The starting design is a nanobody that sits against a thioredoxin family protein from Bacteroidota, touching it mostly through CDR2 and the surrounding framework.

Target sequence: MVAASSSLVLVDFGSRYCGACKKLIPVLDSLKANSAFTPKVISIEVYDNTNLAKELKVNVLPTLVLYKDGKEVWKKQGFSSTAQVIAQTELAKNGLAANNK

Starting nanobody: QVQLQESGGGLVQPGGSLRLSCAASGDTFSIILMGWYRQSPGKQRELVATIDSDGNAVHVYSVKGRFTISRENAKNAWYLQMNSLKPEDTGVYYCHARLRSGGESWGQGTQVTVSS

Predicted starting complex, target first:
């Protein structure tokens, strides 16, 4: 099984015009500076990407989405703390969220 | 050139409702994104909601479930229905249009005051 080497991507759907989205900037910066945090972080400016937001069913800003191997495994509308993102990343790495047996 | 005219602001009690209207005139077929922004006292003007030409709407989280942006293509107008108003919603509300050229147009602003 290759799941332990899986690609994790955290996508921030926001806008430079959105006040609440700006509050996530230091959270994302802290995650990117943490050497133990392995997901790639991508920020999408929804103002310039309305078709992509529509296709991915993003209609609230900010929205964070965590993808594992290209599949959505977690989605959160509104603010997320550094701790919350780390916890969800650890669940995704281990498959434990999906194993809520 | 596109001109925008707002209406519907006012004073309302917490829990109340207001409906803001924006009427566009001039080169209105050039409008590709319509929106509402607000400026609270002591803060920068910030996005509230947008709606594109296909009717796809985006709202900021703080107004989710309370505010709804909509448009009326035949009238070159868009609206912000504001329900369950809170004192934190107090501010000057501006309608906004993004043009195909990359330019933009703004209304002059309408005051919304939520106070008991």

Numbering runs sequentially along each chain and follows no antibody scheme. The binder's His59 hydrogen-bonds backbone to backbone with target Asn59 and Leu61, and its Tyr61 extends that pairing while resting on target Val60, Gln77 and Gly78. Binder Leu33, His96 and Arg98 meet target Tyr47, and binder Tyr37 and Leu47 meet target Tyr17. Every structure and every effect on binding here is computed, not measured.

Problem: After D52F, does the nanobody bind the target more or less avidly?

Solution: More avidly, the prediction suggests. In CDR2, Asp52 only grazes Thr50 on a target helix, whereas Phe52 packs against it, probably because the ring offers more reach and nonpolar surface. The binder's own Thr50 also gains a hydrogen bond to target Tyr47. This mutant becomes the current lead.

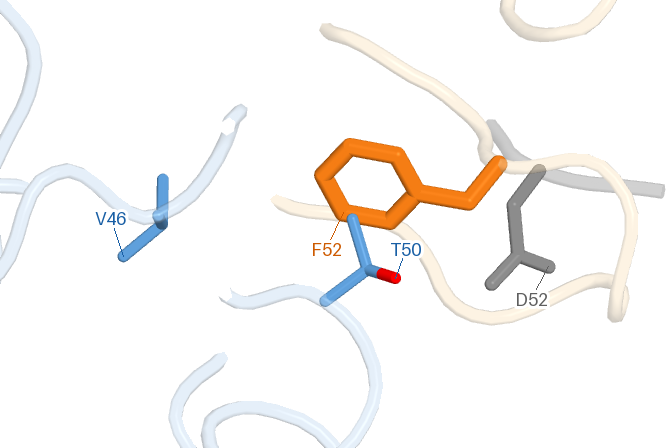
D52F beside target Val46 and Thr50, with the old side chain gray, the new one orange and target residues blue. The close-ups each come from a single predicted structure, whose polar contacts are dashed; a bond that most other predictions lack is treated as absent in the text.

Problem: Where does the D54N mutant land relative to the current lead?

Solution: Far above it in predicted binding. Asp54 in CDR2 forms a salt bridge with target Lys54. Asn54 instead hydrogen-bonds to target Asn51 and the backbone of target Thr50, while resting on Lys54 and bonding to it through its own backbone. An amide both donates and accepts hydrogen bonds, which may suit this helix better than a charge does. D54N is carried forward.

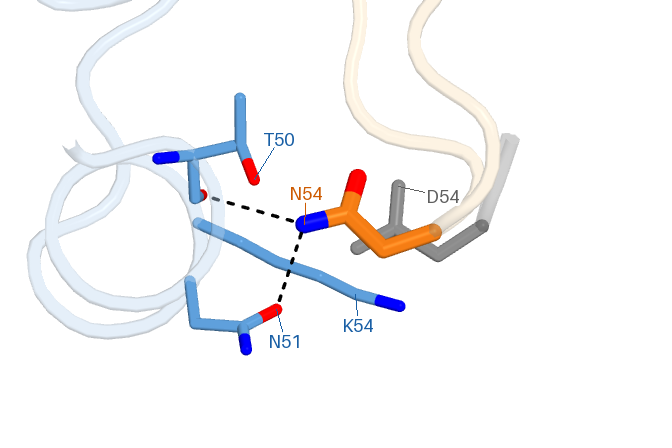
D54N with target Thr50, Asn51 and Lys54.

Problem: Is A57Y a gain-of-affinity mutation?

Solution: No, it sharply reduces predicted affinity. Ala57 in CDR2 skims target Val58 and Asn59. Tyr57 lies against Asn59, but binder Asn54 stops packing on target Lys54, and binder Asn56 loses its bond to the backbone of target Val58. Fitting the ring seems to disturb its neighbours, and alanine stays.

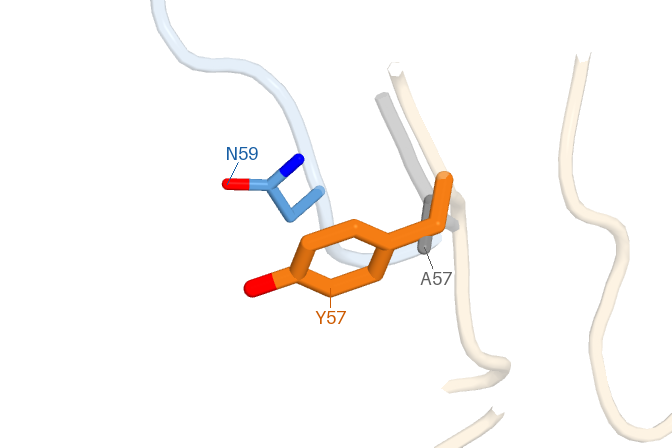
A57Y with target Asn59.

Problem: Do T50Y, N56V and R98W together bring about stronger binding?

Solution: No, modelled binding weakens greatly. In the current lead, binder Thr50, Asn56 and Arg98 hydrogen-bond to target Tyr47, the Val58 backbone and Tyr17, respectively. Bulkier or less polar replacements could forfeit those bonds, but the mutant cannot be placed reliably on the target, and no single mutation can be blamed.

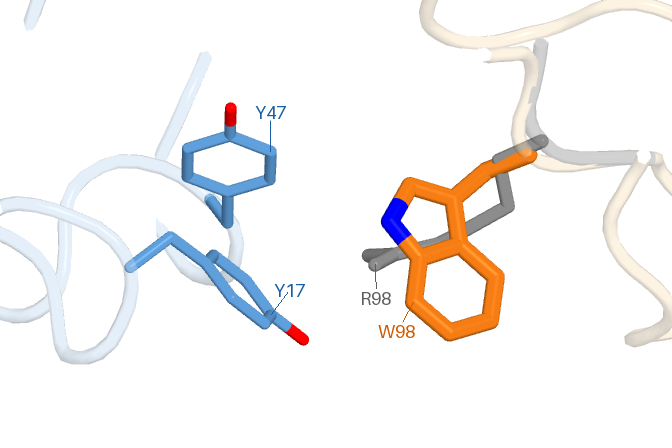
R98W overlaid on the earlier design's pose, with target Tyr17 and Tyr47.

Problem: Would swapping the current lead for the F52L, N56K, V58A mutant improve our hit?

Solution: No, a large setback is predicted. Binder Phe52 covers target Val46, Tyr47 and Thr50, binder Asn56 touches target Lys54, and binder Val58 meets target Asn59 and Leu61. Smaller side chains might leave gaps, and a lysine might repel Lys54, but the mutant's position is too uncertain to tell.

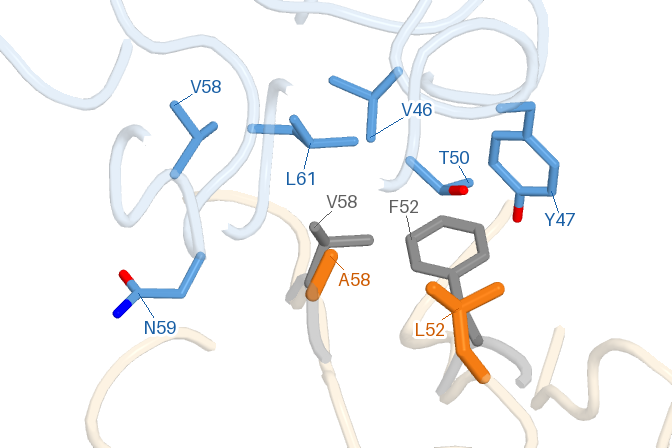
F52L and V58A overlaid on the earlier pose, with target Val46, Tyr47, Thr50, Val58, Asn59 and Leu61.

Problem: After the reversion F52D, does the nanobody bind more or less avidly?

Solution: Apparently neither; computed binding looks about the same. Asp52 gives up the ring's contacts with target Val46 and Tyr47 but hydrogen-bonds to target Thr50. New bonds from binder Asn56 to target Asn51 and from binder Arg98 to the target's Tyr47 backbone may compensate. The current lead keeps Phe52.

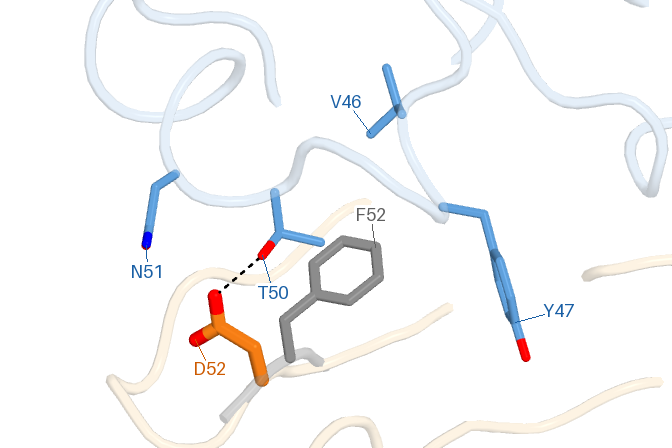
F52D with target Val46, Tyr47, Thr50 and Asn51.

Problem: Where does the N54R, N56A, H59F mutant land relative to the current lead?

Solution: Far below it, by prediction. Arg54 merely brushes target Asn51 and Lys54, losing the asparagine's hydrogen bonds. Ala56 still touches target Lys54 but makes no bond to the target's Val58 backbone. Phe59 preserves the histidine's backbone pairing, so the lost polar contacts are the likelier cause, although the mutations are not separated.

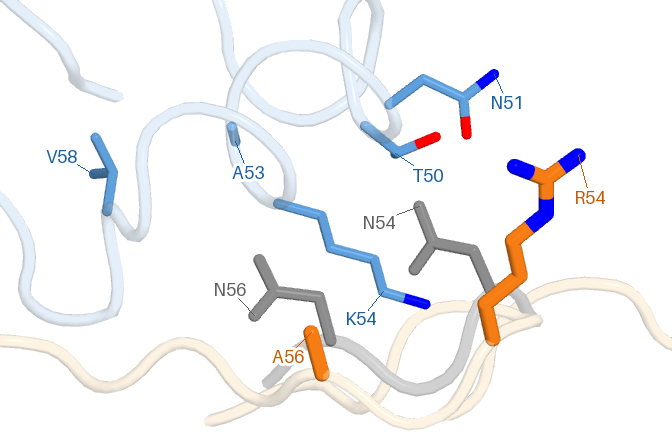
N54R and N56A with target Thr50, Asn51, Ala53, Lys54 and Val58.

Problem: Is R98L a gain-of-affinity mutation?

Solution: No, expected affinity falls steeply. Arg98 in CDR3 sits near the like charge of target Arg16, yet it hydrogen-bonds to target Tyr17 and lies against it. Leu98 makes no lasting contact with the target. The arginine's long, polar reach apparently outweighs any repulsion.

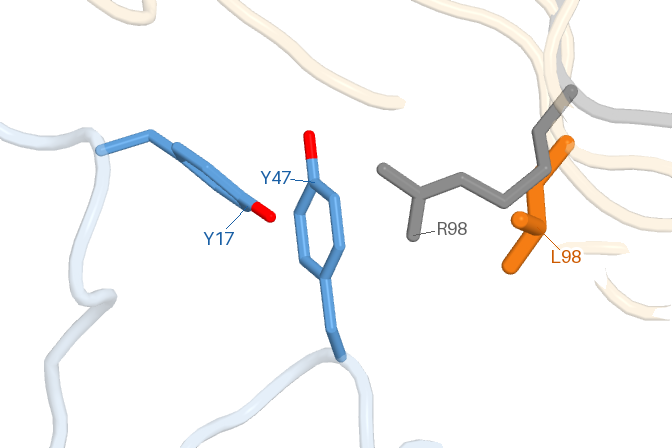
R98L with target Tyr17 and Tyr47.

Problem: Does F52Y bring about stronger binding than that of the current lead?

Solution: No, predicted binding weakens. Tyr52 still meets target Thr50 and bonds to the backbone of target Val46, but loses the phenylalanine's packing on Val46 and Tyr47. Binder Thr50 also lets go of target Tyr47. These losses seem to count for more than a new salt bridge between binder Arg98 and target Asp48.

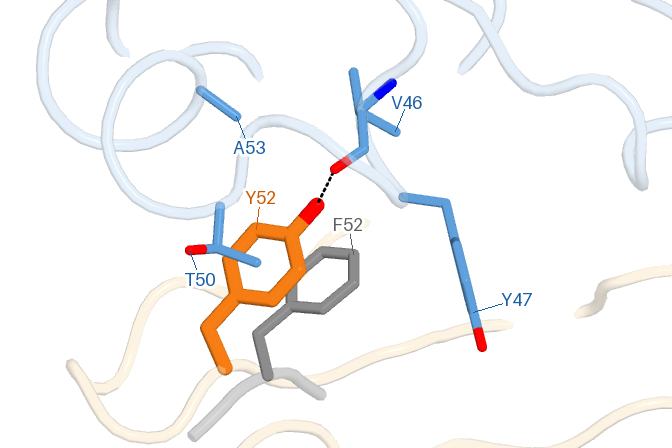
F52Y with target Val46, Tyr47, Thr50 and Ala53.

Problem: Would swapping the current lead for the N56S, A57Y, V58F mutant improve our hit?

Solution: Yes, an improvement is predicted. Phe58 keeps the valine's contacts with target Asn59 and Leu61 and also reaches target Val46, Ala53 and Val58, a nonpolar patch suited to an aromatic ring. Ser56 bonds to the target backbone at Thr50, where Asn56 bonds at Val58. Tyr57 lies on target Asn59 and adds a backbone hydrogen bond to it, while the framework loses some contact with target Tyr17.

Since A57Y alone is harmful, its value seems to depend on its neighbours. All three mutations pass into the current lead.

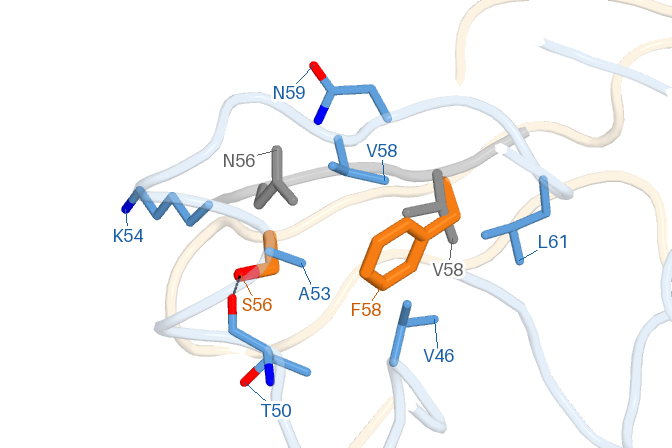
V58F and N56S with target Val46, Thr50, Ala53, Lys54, Val58, Asn59 and Leu61.

Problem: After F58S, does the nanobody bind more or less avidly?

Solution: Much less avidly, according to the prediction, and no dependable binding arrangement emerges. A small polar serine presumably cannot cover the patch that Phe58 fills among target Val46, Ala53, Val58 and Leu61.

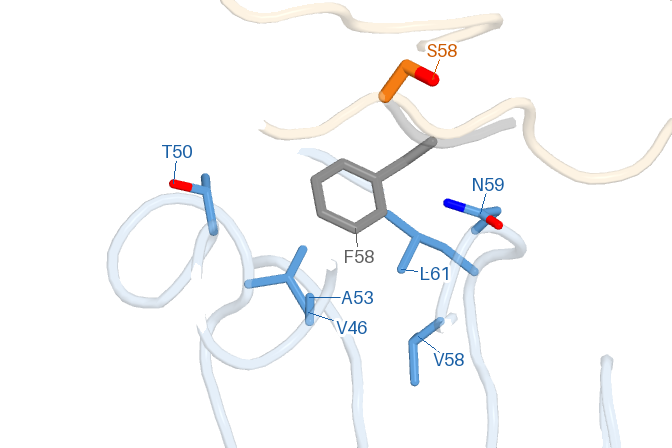
F58S overlaid on the earlier pose, with target Val46, Thr50, Ala53, Val58, Asn59 and Leu61.

Problem: Where does the F52D, N54D, Y57A mutant land relative to the current lead?

Solution: Far below it in modelled binding. Asp52 and Ala57 hardly reach target Thr50 and Asn59, where the rings rest in the current lead, and Asp54 trades its hydrogen bonds for the salt bridge with target Lys54. Binder Ser56 loses its bond to the helix too. Ser56 and Phe58 evidently cannot sustain the interface unaided.

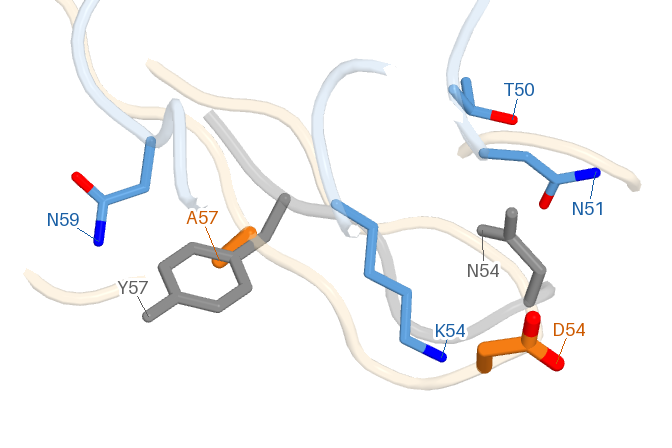
N54D and Y57A with target Thr50, Asn51, Lys54 and Asn59.

Problem: Is S56Y, F58R, R98S a gain-of-affinity combination?

Solution: No, computed affinity drops heavily, and the mutant's placement is uncertain. Tyr56 may crowd the helix where serine bonds, Arg58 would bring charge to the phenylalanine's nonpolar patch, and Ser98 is probably too short to reach target Tyr17. Any of these could contribute.

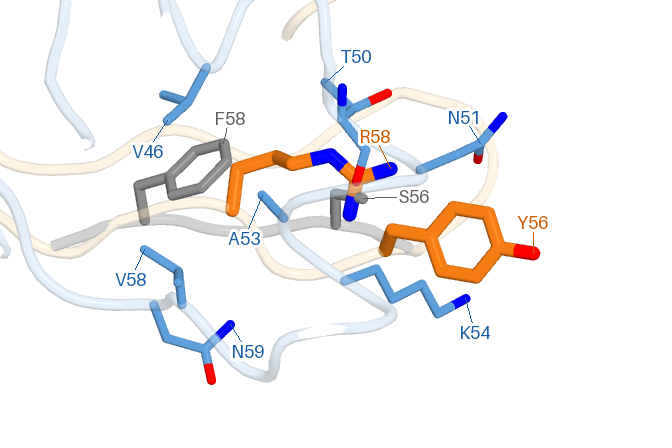
F58R and S56Y overlaid on the earlier pose, with target Val46, Thr50, Asn51, Ala53, Lys54, Val58 and Asn59.

Problem: Does F58G bring about stronger binding than that of the current lead?

Solution: No, binding is predicted to be far weaker, with no trustworthy structure of the complex. Glycine removes the ring without adding a hydroxyl, so its resemblance to F58S points to lost packing around target Val46 and Leu61 as the shared cause.

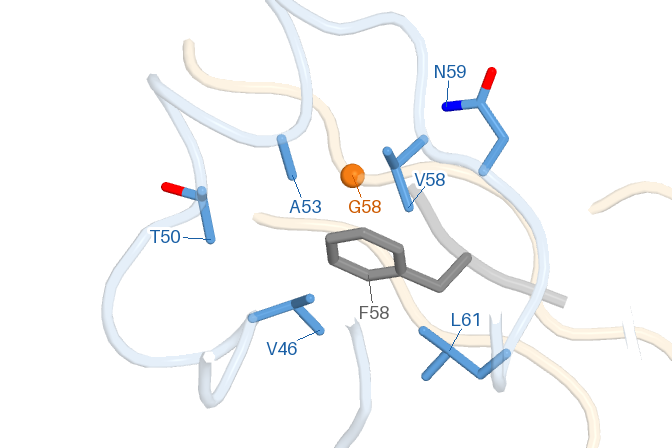
F58G overlaid on the earlier pose, with target Val46, Thr50, Ala53, Val58, Asn59 and Leu61.

Problem: Would swapping the current lead for the T50G mutant improve our hit?

Solution: No, the computed setback is large. Binder Thr50 in CDR2 both packs against and hydrogen-bonds to target Tyr47, while Gly50 holds no steady contact. Binder Tyr37 and Leu47 regain contacts with target Tyr17, but binder Asn54, Ser56 and Phe58 all lose some hold on the helix. The threonine may therefore help seat the whole loop.

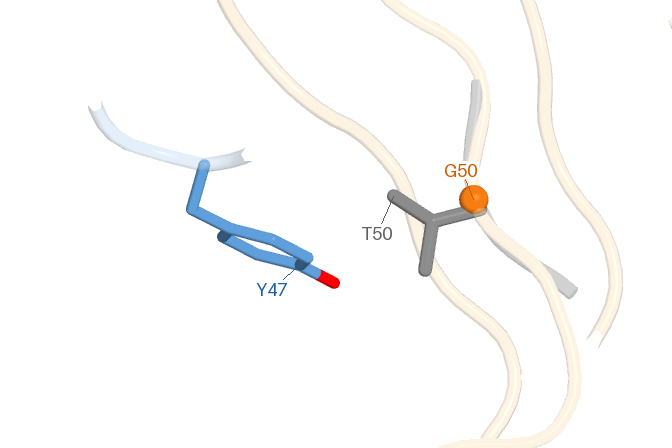
T50G with target Tyr47.

Problem: After F52D in the current lead, which now carries Ser56, Tyr57 and Phe58, is binding more or less avid?

Solution: Far less avid, by prediction. The ring that rests on target Tyr47 and Thr50 is gone, and the mutant finds no convincing fit. The same mutation is about neutral in the earlier background, so tolerance depends on the rest of the loop, though the contacts do not show why.

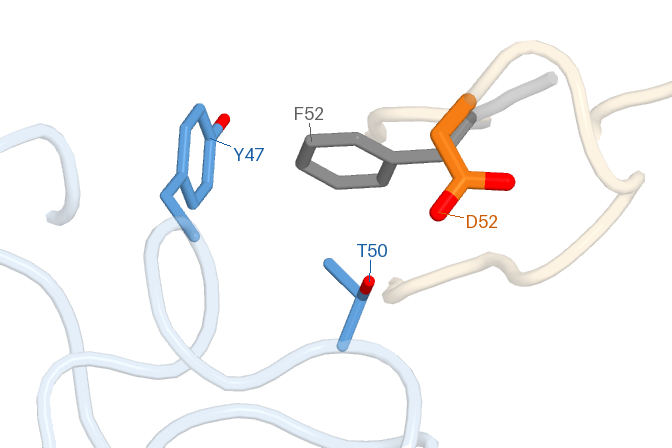
F52D overlaid on the earlier pose, with target Tyr47 and Thr50.

Problem: Is Y57G a gain-of-affinity mutation?

Solution: No, it greatly lowers modelled affinity. Gly57 only skims target Val58 and Asn59, losing the tyrosine's packing and backbone bond at Asn59, and binder Ser56 loses its bond to target Thr50. Glycine's flexibility may loosen the loop, which would explain how changing a side chain costs a backbone bond.

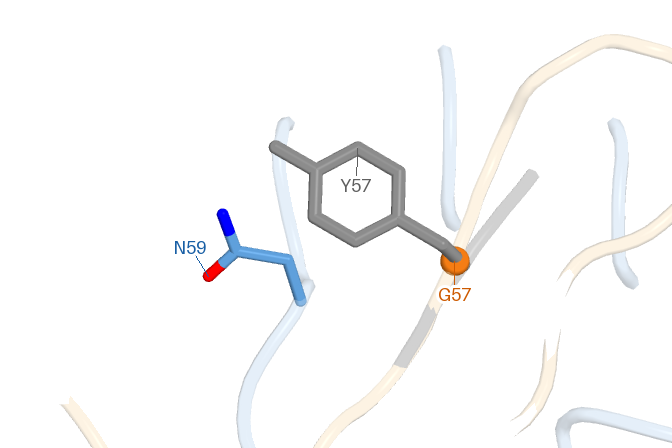
Y57G with target Asn59.

Problem: Do T50G, Y57D and F58H together bring about stronger binding?

Solution: No, expected binding is far weaker, and the mutant has no well-defined position. The original side chains engage target Tyr47, Asn59 and the nonpolar patch, respectively. T50G is already very damaging alone, so any added cost of the charged Asp57 or the more polar His58 is unknown.

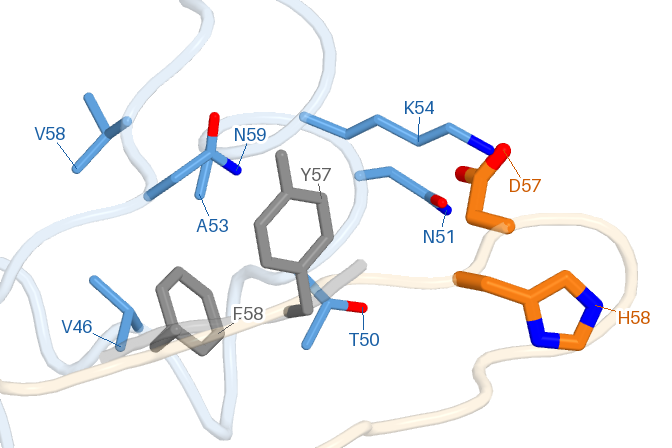
F58H and Y57D overlaid on the earlier pose, with target Val46, Thr50, Asn51, Ala53, Lys54, Val58 and Asn59.

The best design overall carries D52F, D54N, N56S, A57Y and V58F, all in CDR2. Its interface is modelled with confidence, and its predicted binding is far better than that of the starting design.

Final nanobody: QVQLQESGGGLVQPGGSLRLSCAASGDTFSIILMGWYRQSPGKQRELVATIFSNGSYFHVYSVKGRFTISRENAKNAWYLQMNSLKPEDTGVYYCHARLRSGGESWGQGTQVTVSS

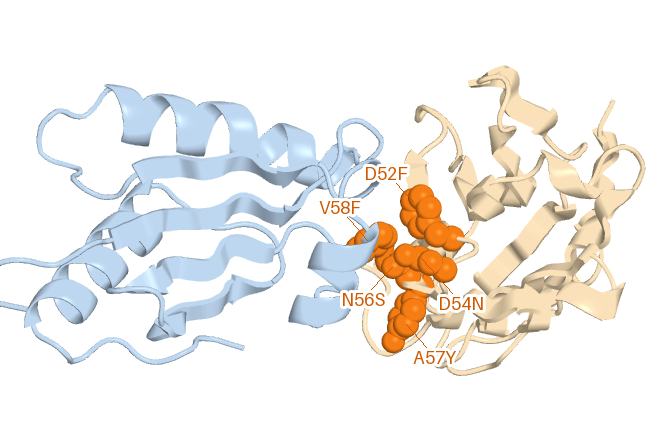
The final complex, with the target pale blue, the binder pale orange and side chains that differ from the start as orange spheres.

Against this target, the predictions favor a CDR2 that combines aromatic packing with neutral hydrogen bonding. They favor phenylalanine at binder position 58 for the patch of target Val46, Ala53, Val58 and Leu61, and at 52 for target Tyr47 and Thr50. Binder Asn54 and Ser56 supply compact polar groups for the helix, and Tyr57 suits target Asn59 when Ser56 and Phe58 flank it. Binder Thr50 and Arg98 hold target Tyr47 and Tyr17, while the backbone pairing of binder His59 and Tyr61 is present in both the starting and final designs.

The predictions disfavor small residues at binder position 58, glycine at 50 or 57, a charge at 54, leucine at 98, and tyrosine or, in the final loop, aspartate at 52. They also favor judging neighbouring CDR2 positions together, because a mutation's effect in one version of the loop may not hold in the next.